A lone tryptophan, next to last in the chain and flanked by aspartates, stands out in the target, a bacterial CoA-binding domain-containing protein. The binder is a 113-residue nanobody.

Target sequence: MAILIDETKRVLVQGITGREGRARTKLMREYGTNVVAGVTPGKAGQTVLGVRVFNTPQDAVKAVGSIDISVLFVPADWD

Starting nanobody: DVQLQASGGGSVQAGGSLRLSCVASQNIVDFYIMGWYRQVPGSQRERVALISDGVTQYAGSVEGRFTISRDNAKNSIYLQMNNLKPEDSAVYYCRAGWRKSYWGQGTQVTVSS

Computed backbone of the complex, before any changes:
């Protein structure tokens, strides 16, 4: 599955602080994807590759405005 | 400790419907991810559907036919299975958590041609 989203979409990454979330966020940002916020429960206040992390999608929307696309990265053992 | 109880399995003819339920022993708002998996004897357990806050994901083989949902007030998730096929026959397991996760006991689904 390709997660290459052009710069016109505002993207929220759920699970951003995990290994997969960090790796995919790096690739998305290198591609030019506009990752405006990340979400990982209990990790609010952190940043991942320059992206602010929030506890919930609702908190993220309050801080950064509208979201066009949400992407969920799960821990590897959930595949 | 966390306990998940899956139910709703049974036998149906191809084209039929079933609805699975999974009830948690504690507040499901505390789980980041919940979902359904299934397993046919001799095969690995496969992911069927996941639900997280505002996001659902489905295996390609069930997309358009199965719907996962959650009801926080009932501490439950559900799997509505429509247009069932013989290849959907399996033991279905619910799962909840994130890095530490918990499994329910399975519920058997059998679809006859």
């Amino acid at each position: 599955m390709a997660i290459l989203i052009d710069e016109t979409k505002r993207v929220l990454v759920q699970g951003i602080t995990g290994r997969e979330g960090r790796a995919r966020t790096k690739l998305m940002r290198e591609y030019g994807t506009n990752v405006v916020a990340g979400v990982t429960p209990g990790k609010a206040g952190q940043t991942v590759l320059g992206v602010r992390v929030f506890n919930t999608p609702q908190d993220a929307v309050k801080a950064v405005g509208s979201i066009d696309i949400s992407v969920l990265f799960v821990p590897a053992d959930w595949d | 400790d966390v306990q998940l109880q899956a139910s709703g399995g049974g036998s149906v003819q191809a084209g039929g419907s079933l609805r699975l339920s999974c009830v948690a022993s504690q507040n499901i708002v505390d789980f980041y991810i919940m979902g359904w998996y299934r397993q046919v004897p001799g095969s690995q357990r496969e992911r069927v559907a996941l639900i997280s806050d505002g996001v659902t994901q489905y295996a390609g083989s069930v997309e358009g036919r199965f719907t996962i949902s959650r009801d926080n007030a009932k501490n439950s998730i559900y799997l509505q299975m429509n247009n069932l096929k013989p290849e959907d026959s399996a033991v279905y397991y619910c799962r909840a958590g994130w890095r530490k996760s918990y499994w329910g006991q399975g519920t058997q689904v059998t679809v006859s041609s």

All structures and binding outcomes here are computed, not measured. Numbering runs sequentially along each chain and follows no antibody scheme. Each round modifies the parent sequence, meaning the best design so far.

## Round 1: position 32

Scoring p.Tyr32His, in CDR1, suggests better predicted binding to the target. The starting nanobody has no reliable placement, whereas the variant docks with His32 against target Pro41. The smaller ring may fit more easily beside the proline, although there are no earlier contacts to compare. His32 is carried forward.

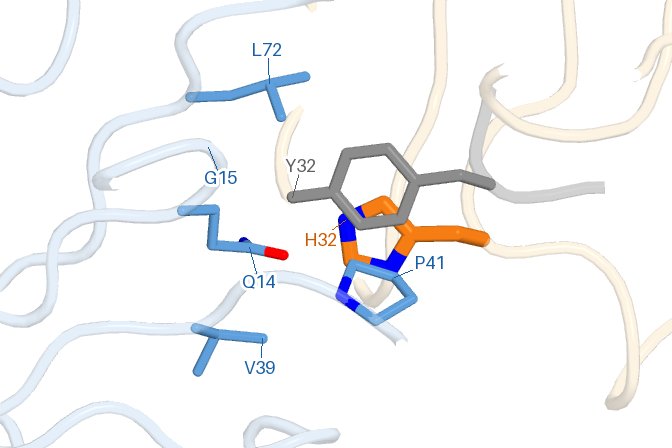
The p.Tyr32His substitution, with the old side chain in gray, the new one in orange and target residues, including Gln14, Pro41 and Leu72, in blue. These views use one predicted model apiece and draw its polar contacts as dashes; the text follows the consensus of the predictions, so the two can differ.

## Round 2: positions 57 and 95

The binder bearing p.Gln57Trp in CDR2 and p.Arg95Tyr in CDR3 is predicted to engage the target far less tightly than the parent sequence does. In the parent, Gln57 hydrogen-bonds to the backbone of target Leu72. Arg95 forms a salt bridge with target Asp77, hydrogen-bonds to its backbone and lies against target Trp78. The variant cannot be placed with confidence, plausibly because aromatic rings cannot reproduce these polar interactions. Neither substitution is kept.

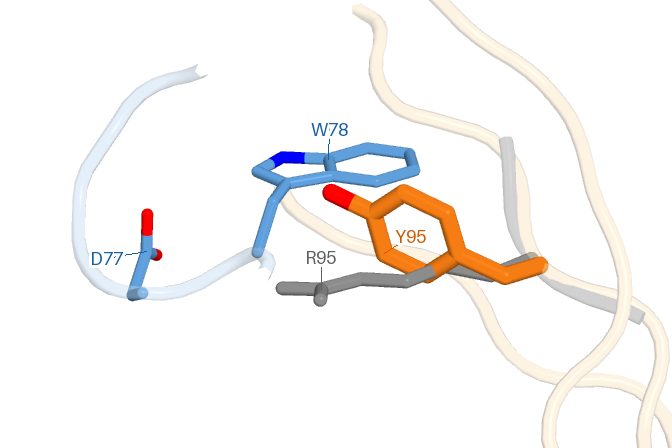
The p.Arg95Tyr substitution laid onto the parent pose, near target Asp77 and Trp78.

## Round 3: position 33

Should p.Ile33Leu be adopted in CDR1, the target is expected to be held more tightly. Both isomers contact target Val74 and Trp78, so the contacts alone do not explain the gain. Leucine branches farther from the backbone and may fit this nonpolar patch better. Leu33 joins the parent sequence.

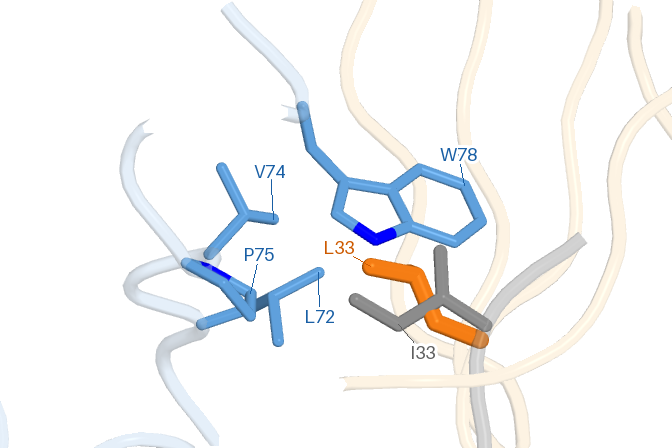
Target Val74, Pro75 and Trp78 around p.Ile33Leu.

## Round 4: position 50

With the parent sequence as the baseline, p.Leu50Phe in CDR2 leaves predicted affinity about the same. Phenylalanine covers target Val74 and Trp78, as leucine does. Elsewhere, binder Gln57 gains packing against target Leu72, while hydrogen bonds from binder Arg47 to the target Trp78 backbone and from binder Asp53 to target Gln58 disappear. These changes may offset one another, and Leu50 stays.

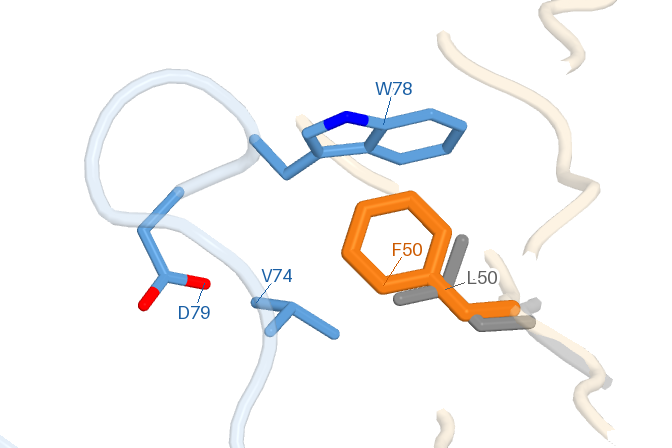
The p.Leu50Phe substitution beside target Val74, Trp78 and Asp79.

## Round 5: positions 33, 52 and 97

Scoring p.Leu33Thr, p.Ser52Asp and p.Gly97Leu together, one in each CDR, suggests much poorer modelled binding. In the parent, Leu33 meets target Val74 and Trp78, Ser52 hydrogen-bonds to target Gln14 and rests on Leu72, and Gly97 grazes Trp78. No dependable complex emerges for the variant. Reduced nonpolar surface, a charge beside Leu72 and crowding near Trp78 could each contribute. The set is discarded.

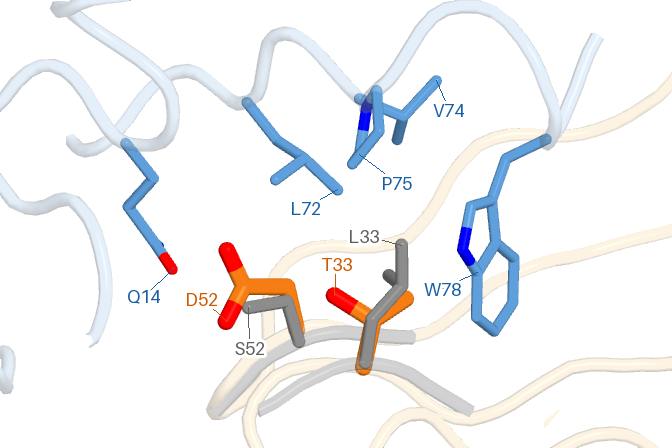
The p.Leu33Thr and p.Ser52Asp substitutions overlaid on the parent pose, with target Gln14, Leu72, Val74 and Trp78.

## Round 6: position 33

The binder bearing p.Leu33Arg is computed to engage the target far more weakly than the parent sequence does. Leucine's packing against target Val74 and Trp78 gives way to an uncertain placement. A long, charged side chain is probably costly to bury against these nonpolar groups, and Leu33 is retained.

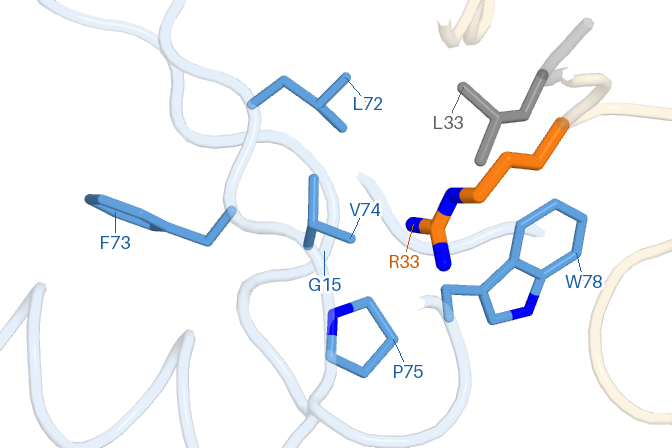
The p.Leu33Arg substitution with target Leu72, Phe73, Val74 and Trp78.

## Round 7: position 33

Should p.Leu33Ser be adopted, the predicted hold on the target will be much weaker. The binder again lacks a well-defined pose. Serine is small and polar, and probably cannot replace leucine's contact with target Val74 and Trp78. Taken with arginine, it suggests that this position needs hydrophobic bulk. The parent is unchanged.

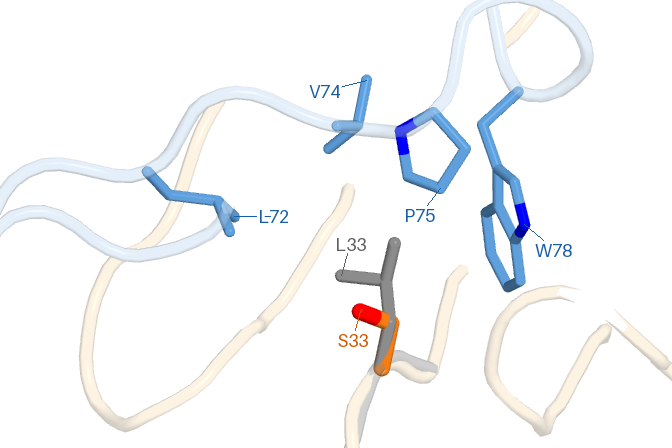
The p.Leu33Ser substitution superimposed on the parent pose, near target Val74 and Trp78.

## Round 8: position 97

Relative to the parent sequence, p.Gly97Ala in CDR3 sharply lowers predicted affinity. Gly97 makes only marginal contact with target Trp78, yet adding a methyl group leaves no convincing complex. There may be no room for a side chain, or the loop may need a backbone conformation that favors glycine. Gly97 stays.

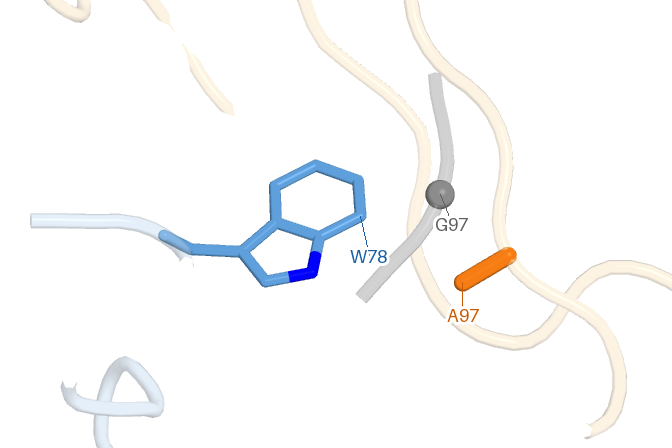
Target Trp78 and the p.Gly97Ala substitution.

## Round 9: position 52

Scoring p.Ser52Arg in CDR2 points to far poorer predicted binding. Serine hydrogen-bonds to target Gln14 while sitting against Leu72, but the arginine variant finds no reliable orientation. Arginine can also donate hydrogen bonds, so its length or charge is the likelier problem. The substitution is dropped.

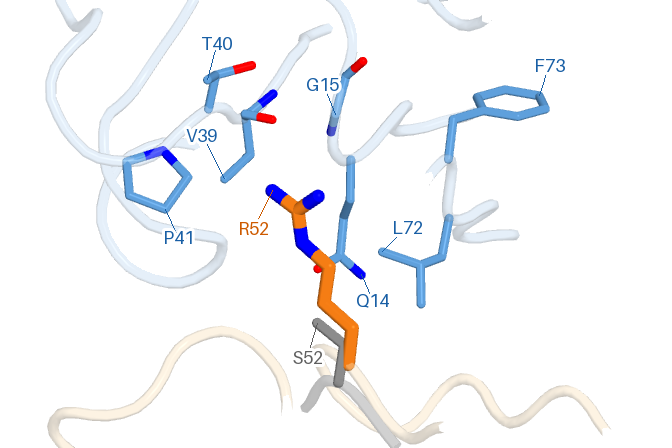
The p.Ser52Arg substitution laid onto the parent pose, among target Gln14, Thr40, Pro41 and Leu72.

## Round 10: positions 52, 98 and 101

The binder bearing p.Ser52Asn in CDR2, with p.Trp98Asn and p.Ser101Gly in CDR3, is predicted to engage the target much less tightly than the parent sequence does. In the parent, Trp98 spreads across target Gly15, Thr40, Pro41, Leu72 and Pro75 and makes a backbone hydrogen bond to Trp78. In the variant the pose shifts, and Asn98 meets target Arg19 instead. Asn52 stays against target Leu72 but trades the Gln14 hydrogen bond for one to the Phe73 backbone. Gly101 only brushes target Trp78, against which serine packs.

Binder Leu33, Arg47 and Val55 gain contacts with target Pro75, Asp79 and Gln14, respectively, while binder His32, Leu33 and Tyr37 lose their packing against Pro41, Val74 and Trp78. Removal of the broad indole ring is a plausible cause, though it is not tested alone. None of the substitutions is kept.

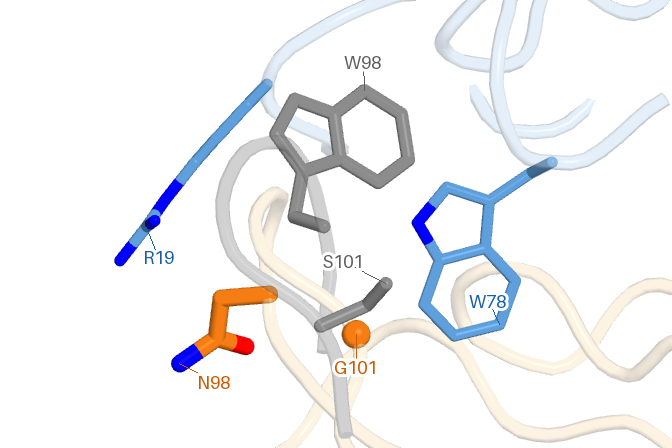
The p.Trp98Asn and p.Ser101Gly substitutions with target Arg19 and Trp78, the parent binder being laid onto the new pose.

## Round 11: positions 33, 97 and 99

Should p.Leu33Ile, p.Gly97Gln and p.Arg99Leu be adopted, the target is expected to be held far more weakly. The parent sets Leu33 against target Val74 and Trp78, with CDR3 residues Gly97 and Arg99 just reaching Trp78 and Asp77, respectively. The variant has no trustworthy pose. This agrees with the earlier preferences for Leu33 and Gly97 but leaves the effect of Leu99 unresolved. The parent stands.

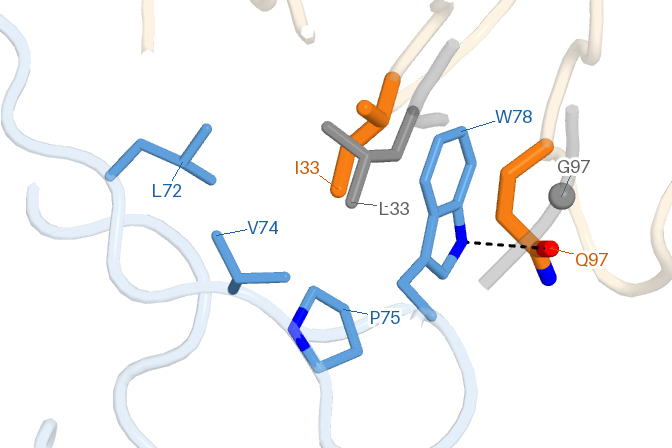
Target Val74, Pro75 and Trp78 with p.Leu33Ile and p.Gly97Gln.

## Round 12: positions 33, 35 and 101

With the parent sequence as the baseline, combining p.Leu33Ile and p.Gly35Ala in CDR1 with p.Ser101Ile in CDR3 lowers predicted affinity. Ile33 keeps target Trp78 but loses Val74. Ala35 packs against Trp78, which glycine scarcely reaches, and Ile101 contacts it as serine does. Binder Arg95 loses its salt bridge to target Asp77, and binder Asp53 its hydrogen bond to target Gln58. Extra bulk around the tryptophan may disturb these polar interactions, and the combination is set aside.

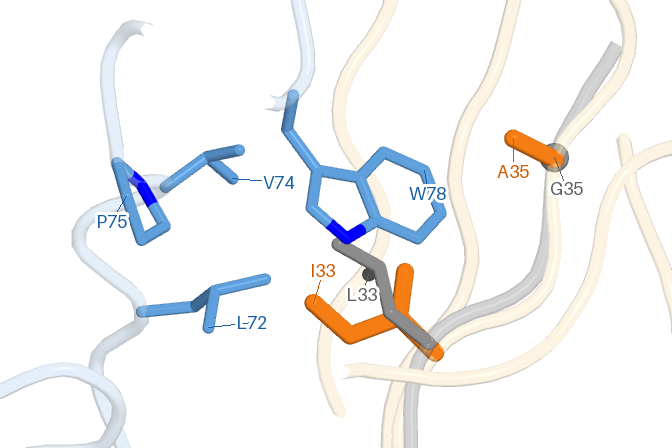
The p.Leu33Ile and p.Gly35Ala substitutions near target Val74 and Trp78.

## Round 13: positions 34 and 99

Scoring p.Met34Phe in CDR1 with p.Arg99Ser in CDR3 suggests better computed binding. Residue 34 only skims target Trp78 in either form. Ser99 keeps arginine's glancing contact with target Asp77 and adds an equally faint one with Pro75. Such contacts do not explain the improvement, which might instead reflect loop conformation. Both substitutions are carried forward.

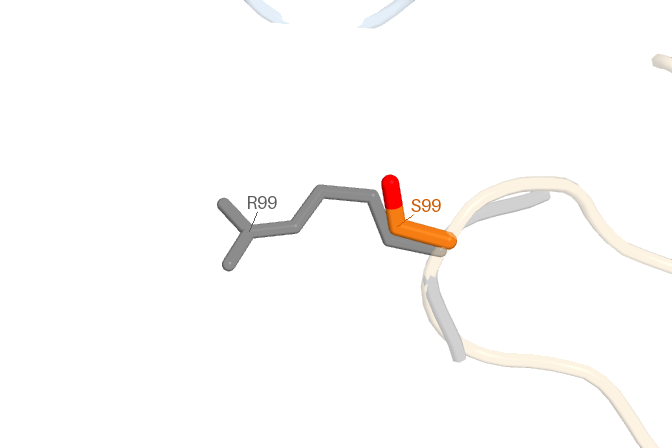
The p.Arg99Ser substitution, with no target residue close enough to be drawn.

## Round 14: position 95

The binder bearing p.Arg95Tyr alone is predicted to engage the target far less tightly than the parent sequence does. Arginine pairs with the charge of target Asp77, bonds to its backbone and lies against Trp78, whereas the tyrosine variant has no settled placement. A neutral ring cannot supply the salt bridge, which may also account for round 2. Arg95 is retained.

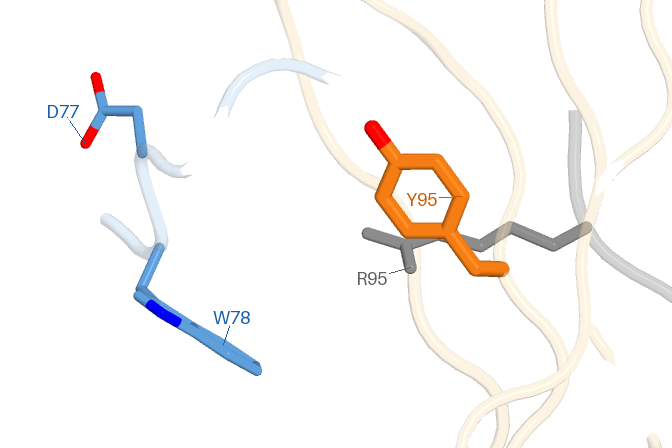
Target Asp77 and Trp78 beside p.Arg95Tyr.

## Round 15: positions 34, 52 and 53

Should p.Phe34Met in CDR1 be adopted with p.Ser52Thr and p.Asp53Phe in CDR2, the target is predicted to be held more tightly. The restored Met34 remains at the fringe of target Trp78, and Thr52 preserves serine's hydrogen bond to target Gln14 and its contact with Leu72. Like aspartate, Phe53 touches target Pro57 and makes a backbone hydrogen bond to Gln14. It also packs against target Leu12 and Ser70 and adds a backbone hydrogen bond to Ser70.

The ring's wider coverage of a largely nonpolar patch may outweigh the loss of contact between binder Leu33 and target Val74, although no substitution is isolated here. All three are kept.

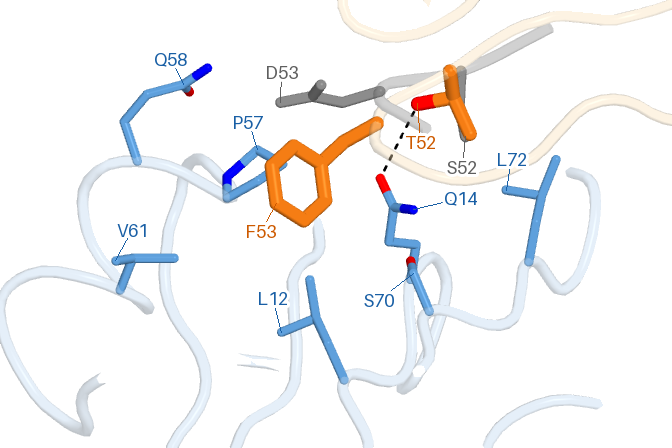
The p.Asp53Phe and p.Ser52Thr substitutions among target Leu12, Gln14, Pro57, Ser70 and Leu72.

## Round 16: position 35

Against the parent sequence, p.Gly35Lys in CDR1 greatly lowers predicted affinity. Gly35 lies just within reach of target Trp78, and the lysine variant cannot be docked reliably. A long, charged side chain may intrude on the space that the tryptophan occupies. Gly35 stays.

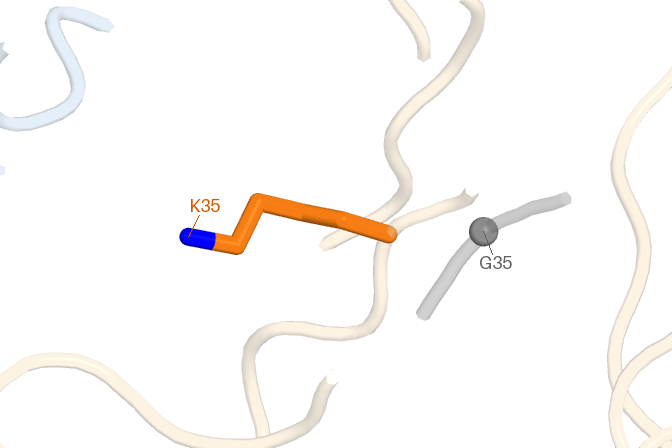
The p.Gly35Lys substitution, with no target residue near enough to appear.

## Resulting design and target preferences

The best design overall comes from round 15 and is predicted to bind far better than the starting nanobody, with moderate confidence in the modelled interface. It carries p.Tyr32His, p.Ile33Leu, p.Ser52Thr, p.Asp53Phe and p.Arg99Ser.

Final nanobody: DVQLQASGGGSVQAGGSLRLSCVASQNIVDFHLMGWYRQVPGSQRERVALITFGVTQYAGSVEGRFTISRDNAKNSIYLQMNNLKPEDSAVYYCRAGWSKSYWGQGTQVTVSS

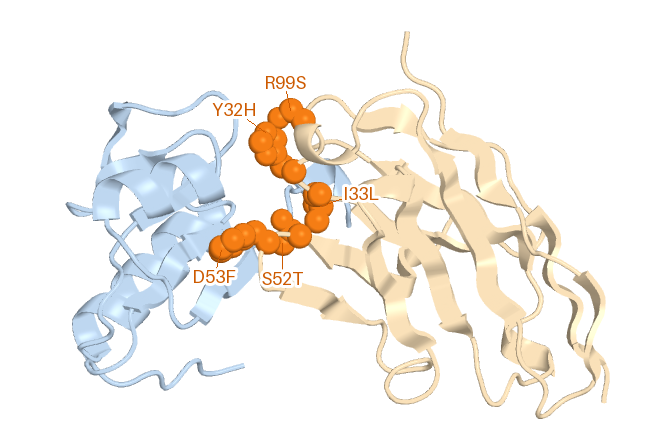
The whole final complex, with the target in pale blue, the binder in pale orange and side chains that differ from the start as orange spheres.

The predictions favor a binder that surrounds target Trp78 and pairs with its acidic neighbors. Binder Leu33, Leu50, Arg95, Ser101 and framework Tyr37 line the tryptophan, while Arg95 and framework Arg47 form salt bridges with target Asp77 and Asp79, respectively. Leucine is the preferred residue among those tried at position 33, whereas position 50 accepts leucine or phenylalanine about equally.

On the adjoining surface, the favored binder sets His32 against target Pro41, the broad ring of Trp98 across Gly15, Pro41, Leu72 and Pro75, and Val55 along the strand from Ser70 to Leu72. A small hydroxyl side chain at position 52 bonds to target Gln14, and an aromatic ring at position 53 reaches Leu12, Pro57 and Ser70. Support for Thr52, Phe53, Trp98 and Ser99 comes from combined substitutions, and the roles of Tyr37, Arg47 and Val55 rest on modelled contacts alone.

The predictions disfavor polar or charged residues at binder position 33, arginine at 52, lysine at 35, tyrosine in place of Arg95 and even alanine at 97. The glycines near target Trp78 are best preserved, since a residue that makes little contact is not necessarily free to change.